Mutating a nanobody against 7-carboxy-7-deazaguanine synthase

The target is 7-carboxy-7-deazaguanine synthase from a gammaproteobacterium. The site combines one face of a helix with neighboring strands and loops, and it mixes greasy side chains with charged ones. Our binder is a 117-residue nanobody.

Target sequence: MNISELFHSIQGEGHLTGKPMFFIRTQGCSVKCPIREVCDQPESLGFKGGTRYTPAELAALALAAVGPRGWVSITGGEPLEQSDFDELVIACRQADLFINVQTSGLKRVNAPWDWCTVSPKAPVAQLQLLFAQELKVVFTGQSLAVLTDYYQQFSASNYYLQPCWRDGGCNTQETLDKVYELNRLGMQWEFSAQWHKYLGVR

Starting nanobody: QVQLVESGGGLVQSGDSLRLSCTASGRTDGINRMGWYRQAPGKRRELVADITSGGSTLYADSVKGRFTISRDNTKDTVYLQMNSLKPEDTAVYYCNAGDPWRSASYWGKGTQVTVSS

Predicted complex (target, then binder):
Amino acid sequence: MNISELFHSIQGEGHLTGKPMFFIRTQGCSVKCPIREVCDQPESLGFKGGTRYTPAELAALALAAVGPRGWVSITGGEPLEQSDFDELVIACRQADLFINVQTSGLKRVNAPWDWCTVSPKAPVAQLQLLFAQELKVVFTGQSLAVLTDYYQQFSASNYYLQPCWRDGGCNTQETLDKVYELNRLGMQWEFSAQWHKYLGVR
Amino acid sequence: QVQLVESGGGLVQSGDSLRLSCTASGRTDGINRMGWYRQAPGKRRELVADITSGGSTLYADSVKGRFTISRDNTKDTVYLQMNSLKPEDTAVYYCNAGDPWRSASYWGKGTQVTVSS
């Protein structure tokens, strides 16, 4: 797999916030994203760069960091674009690790992960993955209609709206106001912070 | 808190089929994945097949096209249909279940599969 970075930290976003994880950030994303210029990891978007690791090496590093029954988070650019993604899932299962996958939802892979987080970069009609444990939308000013379409057409146990970081700040209050608006209409949206940014951890 | 009971192992000839089953009991509400591992004498335990409650599957390359994993969520039971068995498939087969919420995994006691040439 082509890897942008590897690190041991806490999950700072969404439902798994606070869980210790070994993060495997893959290199490369073919998604044409309307928020590409505000992407938290712009260096991971290109297919050049990164370091080659085997799935077995990655699982061994994760096991050393978190121990058996610990968590690995597979994220990146778009981790589902890696040709050896399934081999990584096998290697992590062999090491008795729990698997979180973070993806745009534009590609589908038949792999038995424990927790999937979809952060859509496209309208719900274009997603190939329409089910996950959580949907986490980065709020860039999307309309009520767009957010309602996600809620109605994407099947998730948890729906999050997350503020967008731009030039050293974020749209926290606008995001909160939108959560209140959606929920006044009878939906069940939650707010997701990026706690690792406030705590100064990676 | 979770017990896994395997059944269906035995002695068969090369080319034969077997069906393994494993039933979970106890605190099963958090179990997402169930699967099969095997261990031949003098070898490390290896993943054979995995399945989630949603039906996503994963197979080791050595068994693809010959083995099929399936699951009945109403009975908390996983099945392994093993076709075209080879002497290399001889091992103790262990059921495994994972509960990501409790950060727990559970193992059965295993069932012997022996494939004679």
């Amino acid at each position: 797999m082509n890897i942008s970075e590897l690190f041991h930290s806490i999950q700072g976003e969404g439902h798994l916030t606070g869980k210790p994880m070994f993060f495997i950030r893959t290199q490369g994303c073919s998604v044409k994203c309307p928020i590409r210029e505000v992407c938290d990891q712009p260096e991971s978007l290109g297919f050049k760069g990164g370091t080659r690791y085997t799935p077995a090496e990655l699982a061994a590093l994760a096991l050393a960091a978190v121990g058996p029954r610990g968590w690995v988070s597979i994220t990146g650019g778009e981790p589902l674009e890696q040709s050896d993604f399934d081999e990584l899932v096998i290697a992590c299962r062999q090491a008795d690790l729990f698997i979180n996958v973070q993806t745009s939802g534009l590609k589908r892979v038949n792999a038995p992960w424990d927790w999937c987080t979809v952060s859509p970069k496209a309208p719900v009609a274009q997603l190939q993955l329409l089910f996950a444990q959580e949907l986490k939308v980065v709020f860039t000013g999307q309309s009520l209609a767009v957010l309602t379409d996600y809620y109605q057409q994407f099947s998730a146990s948890n729906y999050y709206l997350q503020p967008c970081w731009r030039d050293g700040g974020c749209n926290t209050q606008e995001t909160l106001d939108k959560v209140y608006e959606l929920n006044r209409l009878g939906m069940q949206w939650e707010f997701s912070a990026q706690w690792h940014k406030y705590l100064g951890v990676r | 808190q979770v017990q896994l009971v395997e059944s269906g192992g035995g002695l068969v000839q090369s080319g034969d089929s077997l069906r393994l089953s494993c039933t979970a009991s106890g605190r099963t509400d958090g179990i997402n994945r169930m699967g099969w591992y095997r261990q031949a004498p003098g070898k490390r335990r290896e993943l054979v097949a995995d399945i989630t409650s949603g039906g996503s599957t994963l197979y080791a390359d050595s068994v693809k096209g010959r083995f099929t994993i399936s699951r009945d969520n109403t009975k908390d039971t996983v099945y392994l249909q093993m076709n075209s068995l080879k002497p290399e498939d001889t091992a103790v087969y262990y059921c495994n279940a994972g509960d990501p919420w409790r950060s727990a995994s559970y193992w059965g006691k295993g069932t012997q599969v022996t494939v004679s040439s």

Residues are numbered sequentially along each chain, with no antibody numbering scheme. Nothing here is measured: every structure is modelled, and every effect on binding is a computational judgment of that modelled interface. Each round mutates the best design so far and is compared with it.

1. We begin with L58R in CDR2, and predicted binding deteriorates sharply. The nanobody's L58 rests against the target's V89, I90 and P112, a hydrophobic patch. With arginine there, the model cannot place the binder reliably. A long, charged side chain is presumably a poor partner for this surface, which offers little to compensate for burying it.

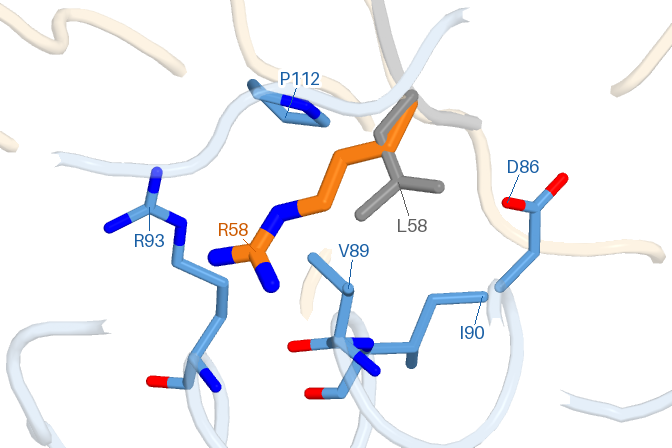
L58R overlaid on the earlier pose near target V89, I90 and P112, with the old side chain in gray, the new one in orange and target residues in blue. These views use one predicted model apiece and draw its polar contacts as dashes; the description keeps to bonds found in a majority of the models.

2. If we make D99L in CDR3, binding is likely to be much poorer. The binder's D99 only grazes the target's F98, and the leucine variant has no dependable pose. So faint a contact doesn't explain the loss, though the aspartate may help shape its own loop.

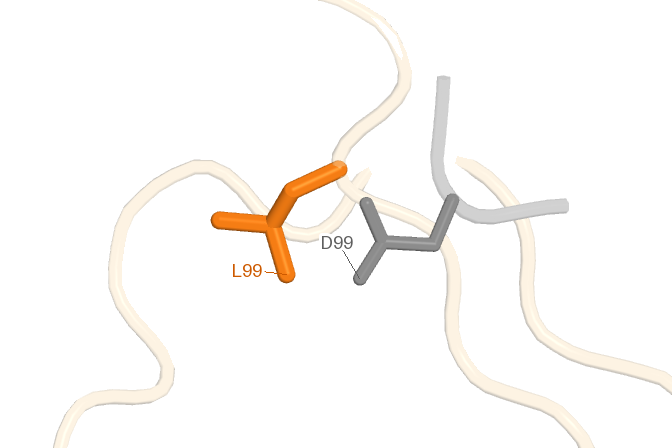
D99L, with no target residue close enough to be drawn.

3. With S105K in CDR3, the nanobody is expected to bind far worse. The original serine lies against the target's R69 and hydrogen bonds to D96. Lysine might seem a natural partner for that aspartate, but no convincing complex emerges. Its length, or its positive charge beside R69, could be the trouble.

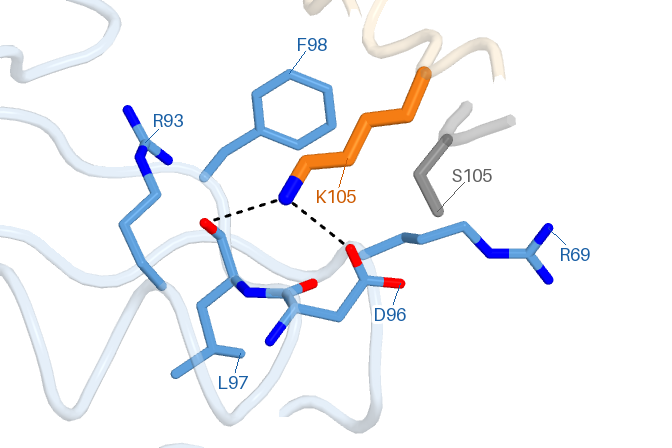
S105K with target R69, D96 and F98.

4. Introduced into CDR3, P100E produces a large loss in predicted binding. The binder's P100 nestles against the target's W71, F98 and D114, while the glutamate version cannot be docked with confidence. The mutation would put a negative charge among aromatic rings and next to another acid, a plausible reason for the loss.

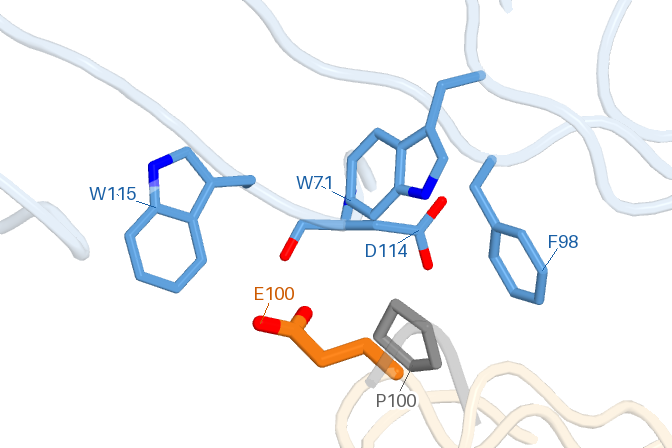
P100E overlaid on the earlier pose, with target W71, F98, D114 and W115.

5. For P100S, at the same position, modelled binding falls steeply. Serine is small and neutral, yet it too leaves the pose uncertain, so charge cannot be the whole story. Both replacements give up proline's ring, which probably matters for its fit against the target's W71 and F98, for stiffening CDR3, or both.

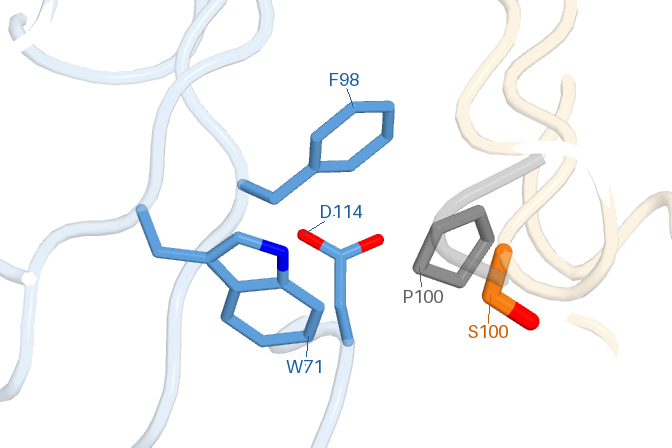
P100S overlaid on the earlier pose, with target W71, F98 and D114.

6. Make G98F in CDR3, and binding is likely to be far weaker. The binder's G98 just brushes the target's F98 (the shared number is a coincidence). Adding a ring might suggest aromatic stacking, but the model finds no settled arrangement. There may be no room, or the loop may need glycine's backbone freedom.

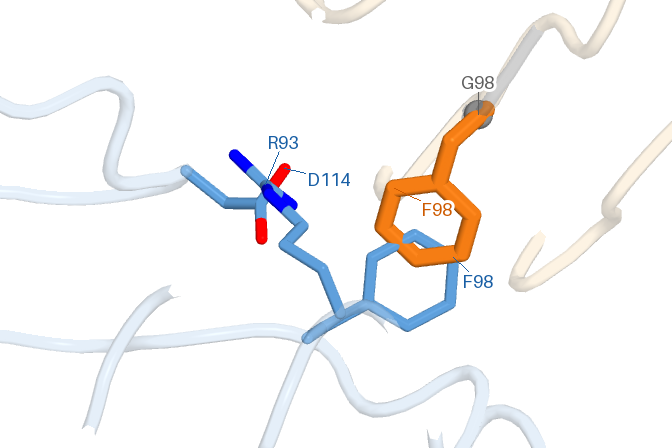
G98F overlaid on the earlier pose, with target R93, F98 and D114.

7. With R33Y in CDR1, the nanobody is predicted to bind better. The binder's R33 forms salt bridges with the target's D96 and D114, but it also presses against R93, a like charge. Tyrosine gives up the bridges and keeps the packing on R93 and F98, so relief from repulsion may outweigh what is lost. Elsewhere, the binder's N32 gains a hydrogen bond to target D114 and its L47 packs against Q94, while its W101 leaves target H15. R33Y is carried forward.

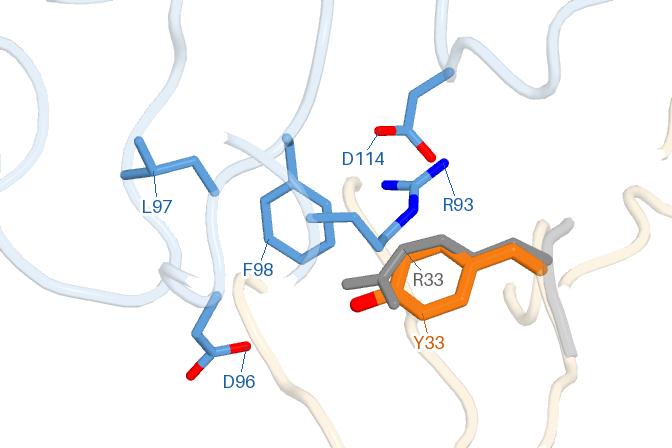
R33Y with target R93, D96, F98 and D114.

8. Introduced together in CDR2, G54D and S56M produce a gain in predicted binding. The binder's G54 has no consistent contact, and aspartate only skims the target's F131 and Q133. At position 56, serine's hydrogen bond to target N110 gives way to methionine lying along N110, A111 and P112. A flexible, nonpolar chain should suit that loop, but neither mutation is tested alone, so the credit stays shared. Both are kept.

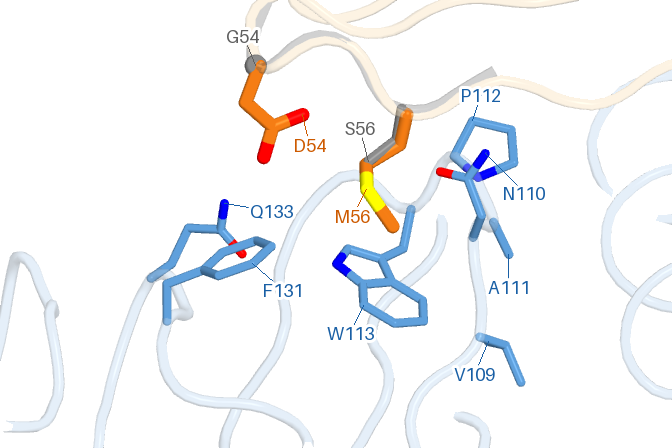
G54D and S56M with target N110, A111, P112, F131 and Q133.

9. For Y33M in CDR1 plus Y59H in CDR2, computed binding is about unchanged. Methionine stays on the target's R93 and trades F98 for P112 and W113, while histidine loses Y59's faint touch on target I90. The binder's M56 and L58 also pick up target W113 and A111, respectively. Position 33 may accept more than one sizeable neutral residue, though the paired effects could be cancelling. We keep both tyrosines.

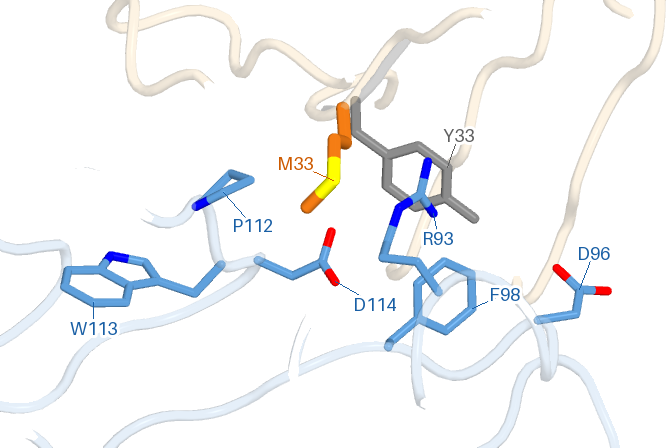
Y33M with target R93, F98, P112 and W113.

10. If S105Q is made, binding is likely to be much poorer. Glutamine preserves serine's hydrogen bond to the target's D96 and packs against that residue, but it loses R69; the binder's M56 adds target W113. These shifts don't readily explain so large a drop. Together with lysine, the result suggests that long side chains fit badly here.

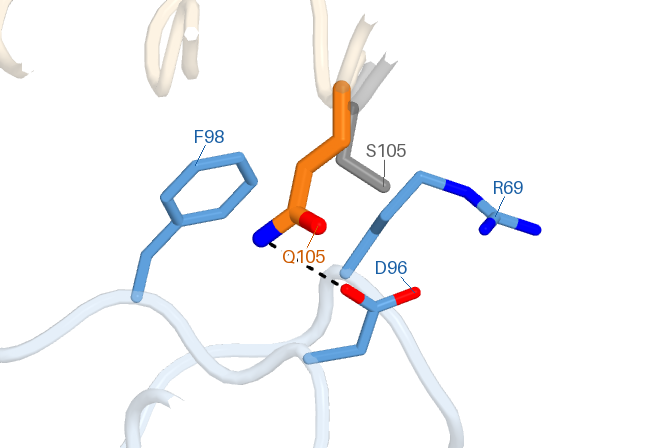
S105Q with target R69, D96 and F98.

11. With G55K in CDR2, the nanobody plausibly binds about the same. Neither glycine nor lysine makes lasting contact with the target, which would account for the indifference. Elsewhere, the binder's M56 reaches target W113, its S105 slips off R69, and its D61 comes near the like-charged E87. The best design so far keeps glycine.

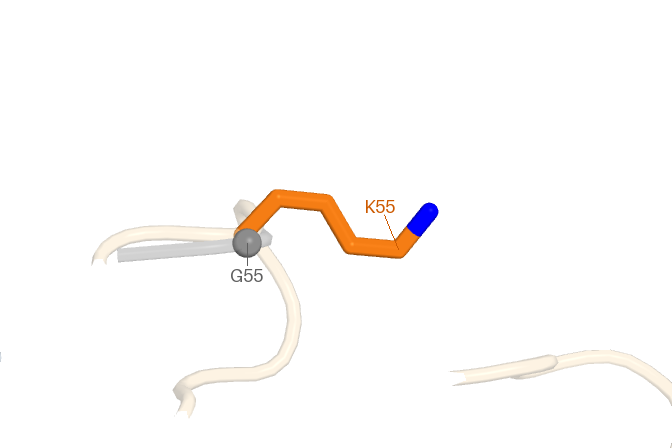
G55K, with no target residue near enough to be shown.

12. Introducing L58N produces a large loss in expected binding. In the best design so far, L58 packs against the target's D86, V89, I90 and P112; with asparagine, the binder's placement becomes unreliable. Asparagine is close to leucine in size but polar. Alongside arginine, this points to a need for hydrophobic character.

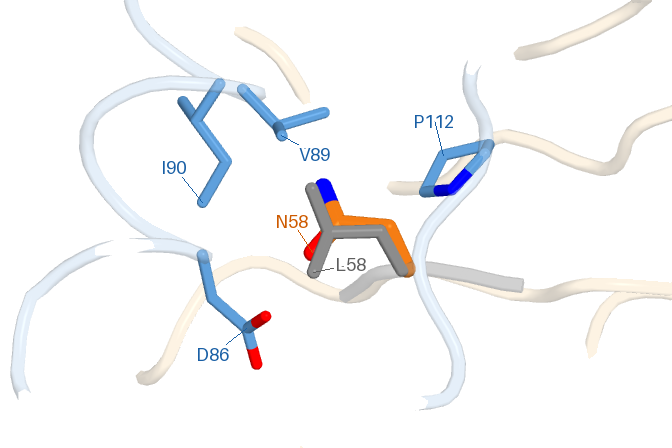
L58N overlaid on the earlier pose, with target D86, V89, I90 and P112.

13. When P100E returns, paired with S103T in CDR3, predicted binding deteriorates badly and no trustworthy pose remains. The binder's S103 is only in glancing contact with target R69 and F98, whereas P100 sits against W71, F98 and D114. P100E did similar damage alone in round 4, so it is the likely cause, and we learn little about threonine.

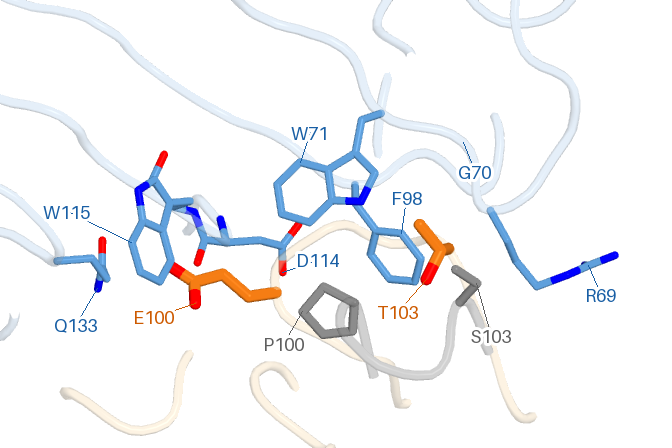
P100E and S103T overlaid on the earlier pose, with target R69, W71, F98 and D114.

14. If we make S105T, binding is likely to be comparable. Threonine retains the hydrogen bond to the target's D96 and packs on D96 and F98 in place of R69, while the binder's M56 again reaches target W113. Glutamine also kept that bond and lost R69, so the difference seems to lie in threonine's being a short, hydroxyl-bearing residue like serine. S105 stays.

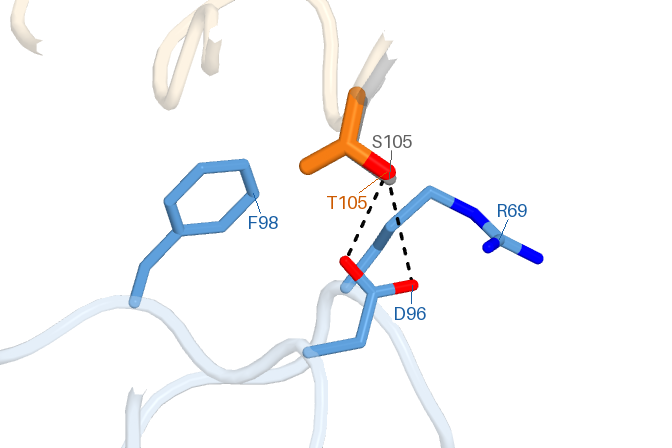
S105T with target R69, D96 and F98.

15. With Y33P and L58F in place, the nanobody is predicted to bind far worse, and its pose is in doubt. The pair removes tyrosine from the target's R93 and F98 and leucine from the patch around V89 and I90. Proline could distort CDR1, and phenylalanine could be too bulky, but this round cannot separate the two.

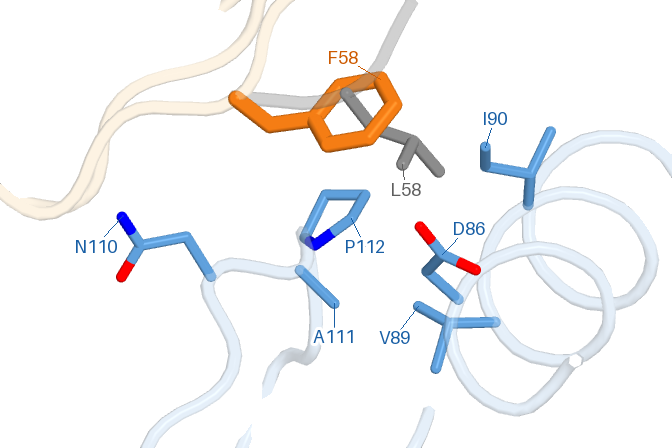
L58F with target D86, V89, I90 and P112.

16. Introduced into CDR3, A104K produces no net change in modelled binding. Alanine and lysine alike sit at the fringe of the target's R69 and F98, although the binder's Y33 gains contact with target D114. The lysine can probably point toward solvent, where its charge matters little. It is not carried forward.

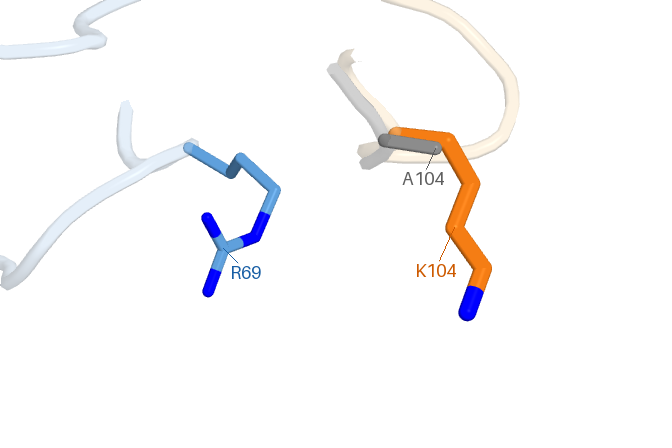
A104K beside target R69.

17. For L58I, predicted binding improves. Isoleucine touches the same target residues as leucine, D86, V89, I90 and P112, so the contacts alone don't explain the gain. It is equally large and similarly greasy, but it branches closer to the backbone, which may give a snugger fit or steady the binder's strand. This mutation is kept.

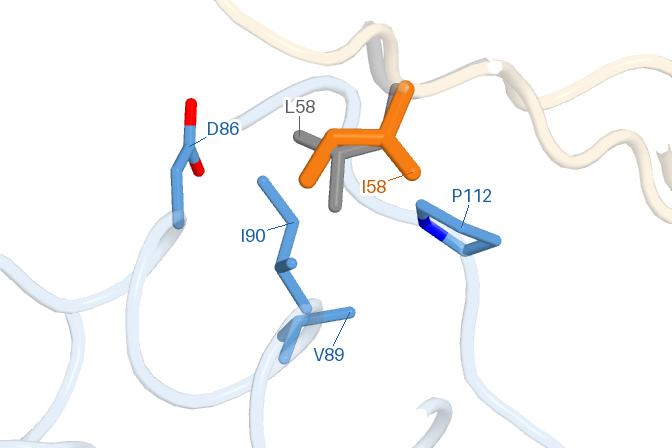
L58I with target D86, V89, I90 and P112.

The best design overall comes from round 17 and carries R33Y, G54D, S56M and L58I. Its interface is modelled with confidence, and it is predicted to bind far better than the starting nanobody.

Final nanobody: QVQLVESGGGLVQSGDSLRLSCTASGRTDGINYMGWYRQAPGKRRELVADITSDGMTIYADSVKGRFTISRDNTKDTVYLQMNSLKPEDTAVYYCNAGDPWRSASYWGKGTQVTVSS

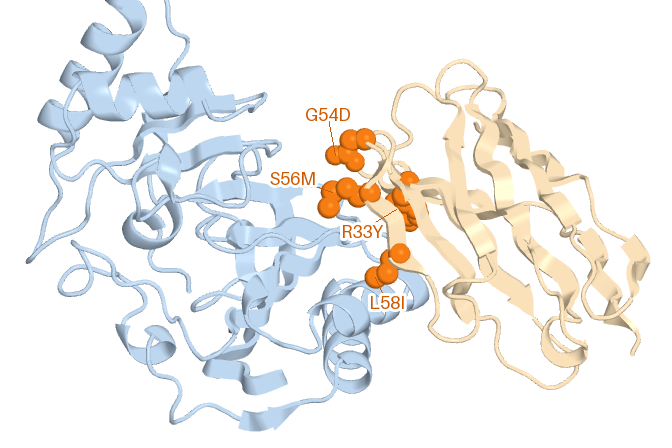
The whole final complex, with the target in pale blue, the binder in pale orange and the side chains that differ from the start as orange spheres.

So what does this target want? Over its V89, I90 and P112, the predictions favor a medium-sized aliphatic residue at binder position 58, with isoleucine ahead of leucine. Against its R93 and F98, they prefer a neutral tyrosine to arginine at position 33, even at the cost of salt bridges. Methionine at 56, covering the target's N110 to W113 loop, is favored in combination with aspartate at 54. In CDR3, they favor proline at 100 against the target's W71 and F98, and serine or threonine at 105 to hydrogen bond with D96.

Other contacts in the final model are never mutated, so their importance is untested. The binder's D50 forms a salt bridge with target R93, its Y37 and L47 hold the helix, its N32 hydrogen bonds to W113 and D114, its T52 rests on P112, and its W101 lies against L16, K19, W71 and W115.

The predictions argue against polar or charged residues at binder position 58, long side chains at 105, replacing P100, the mutations G98F and D99L, and the pairing of Y33P with L58F. Lysine at the peripheral positions 55 or 104 appears tolerated, but brings no predicted benefit.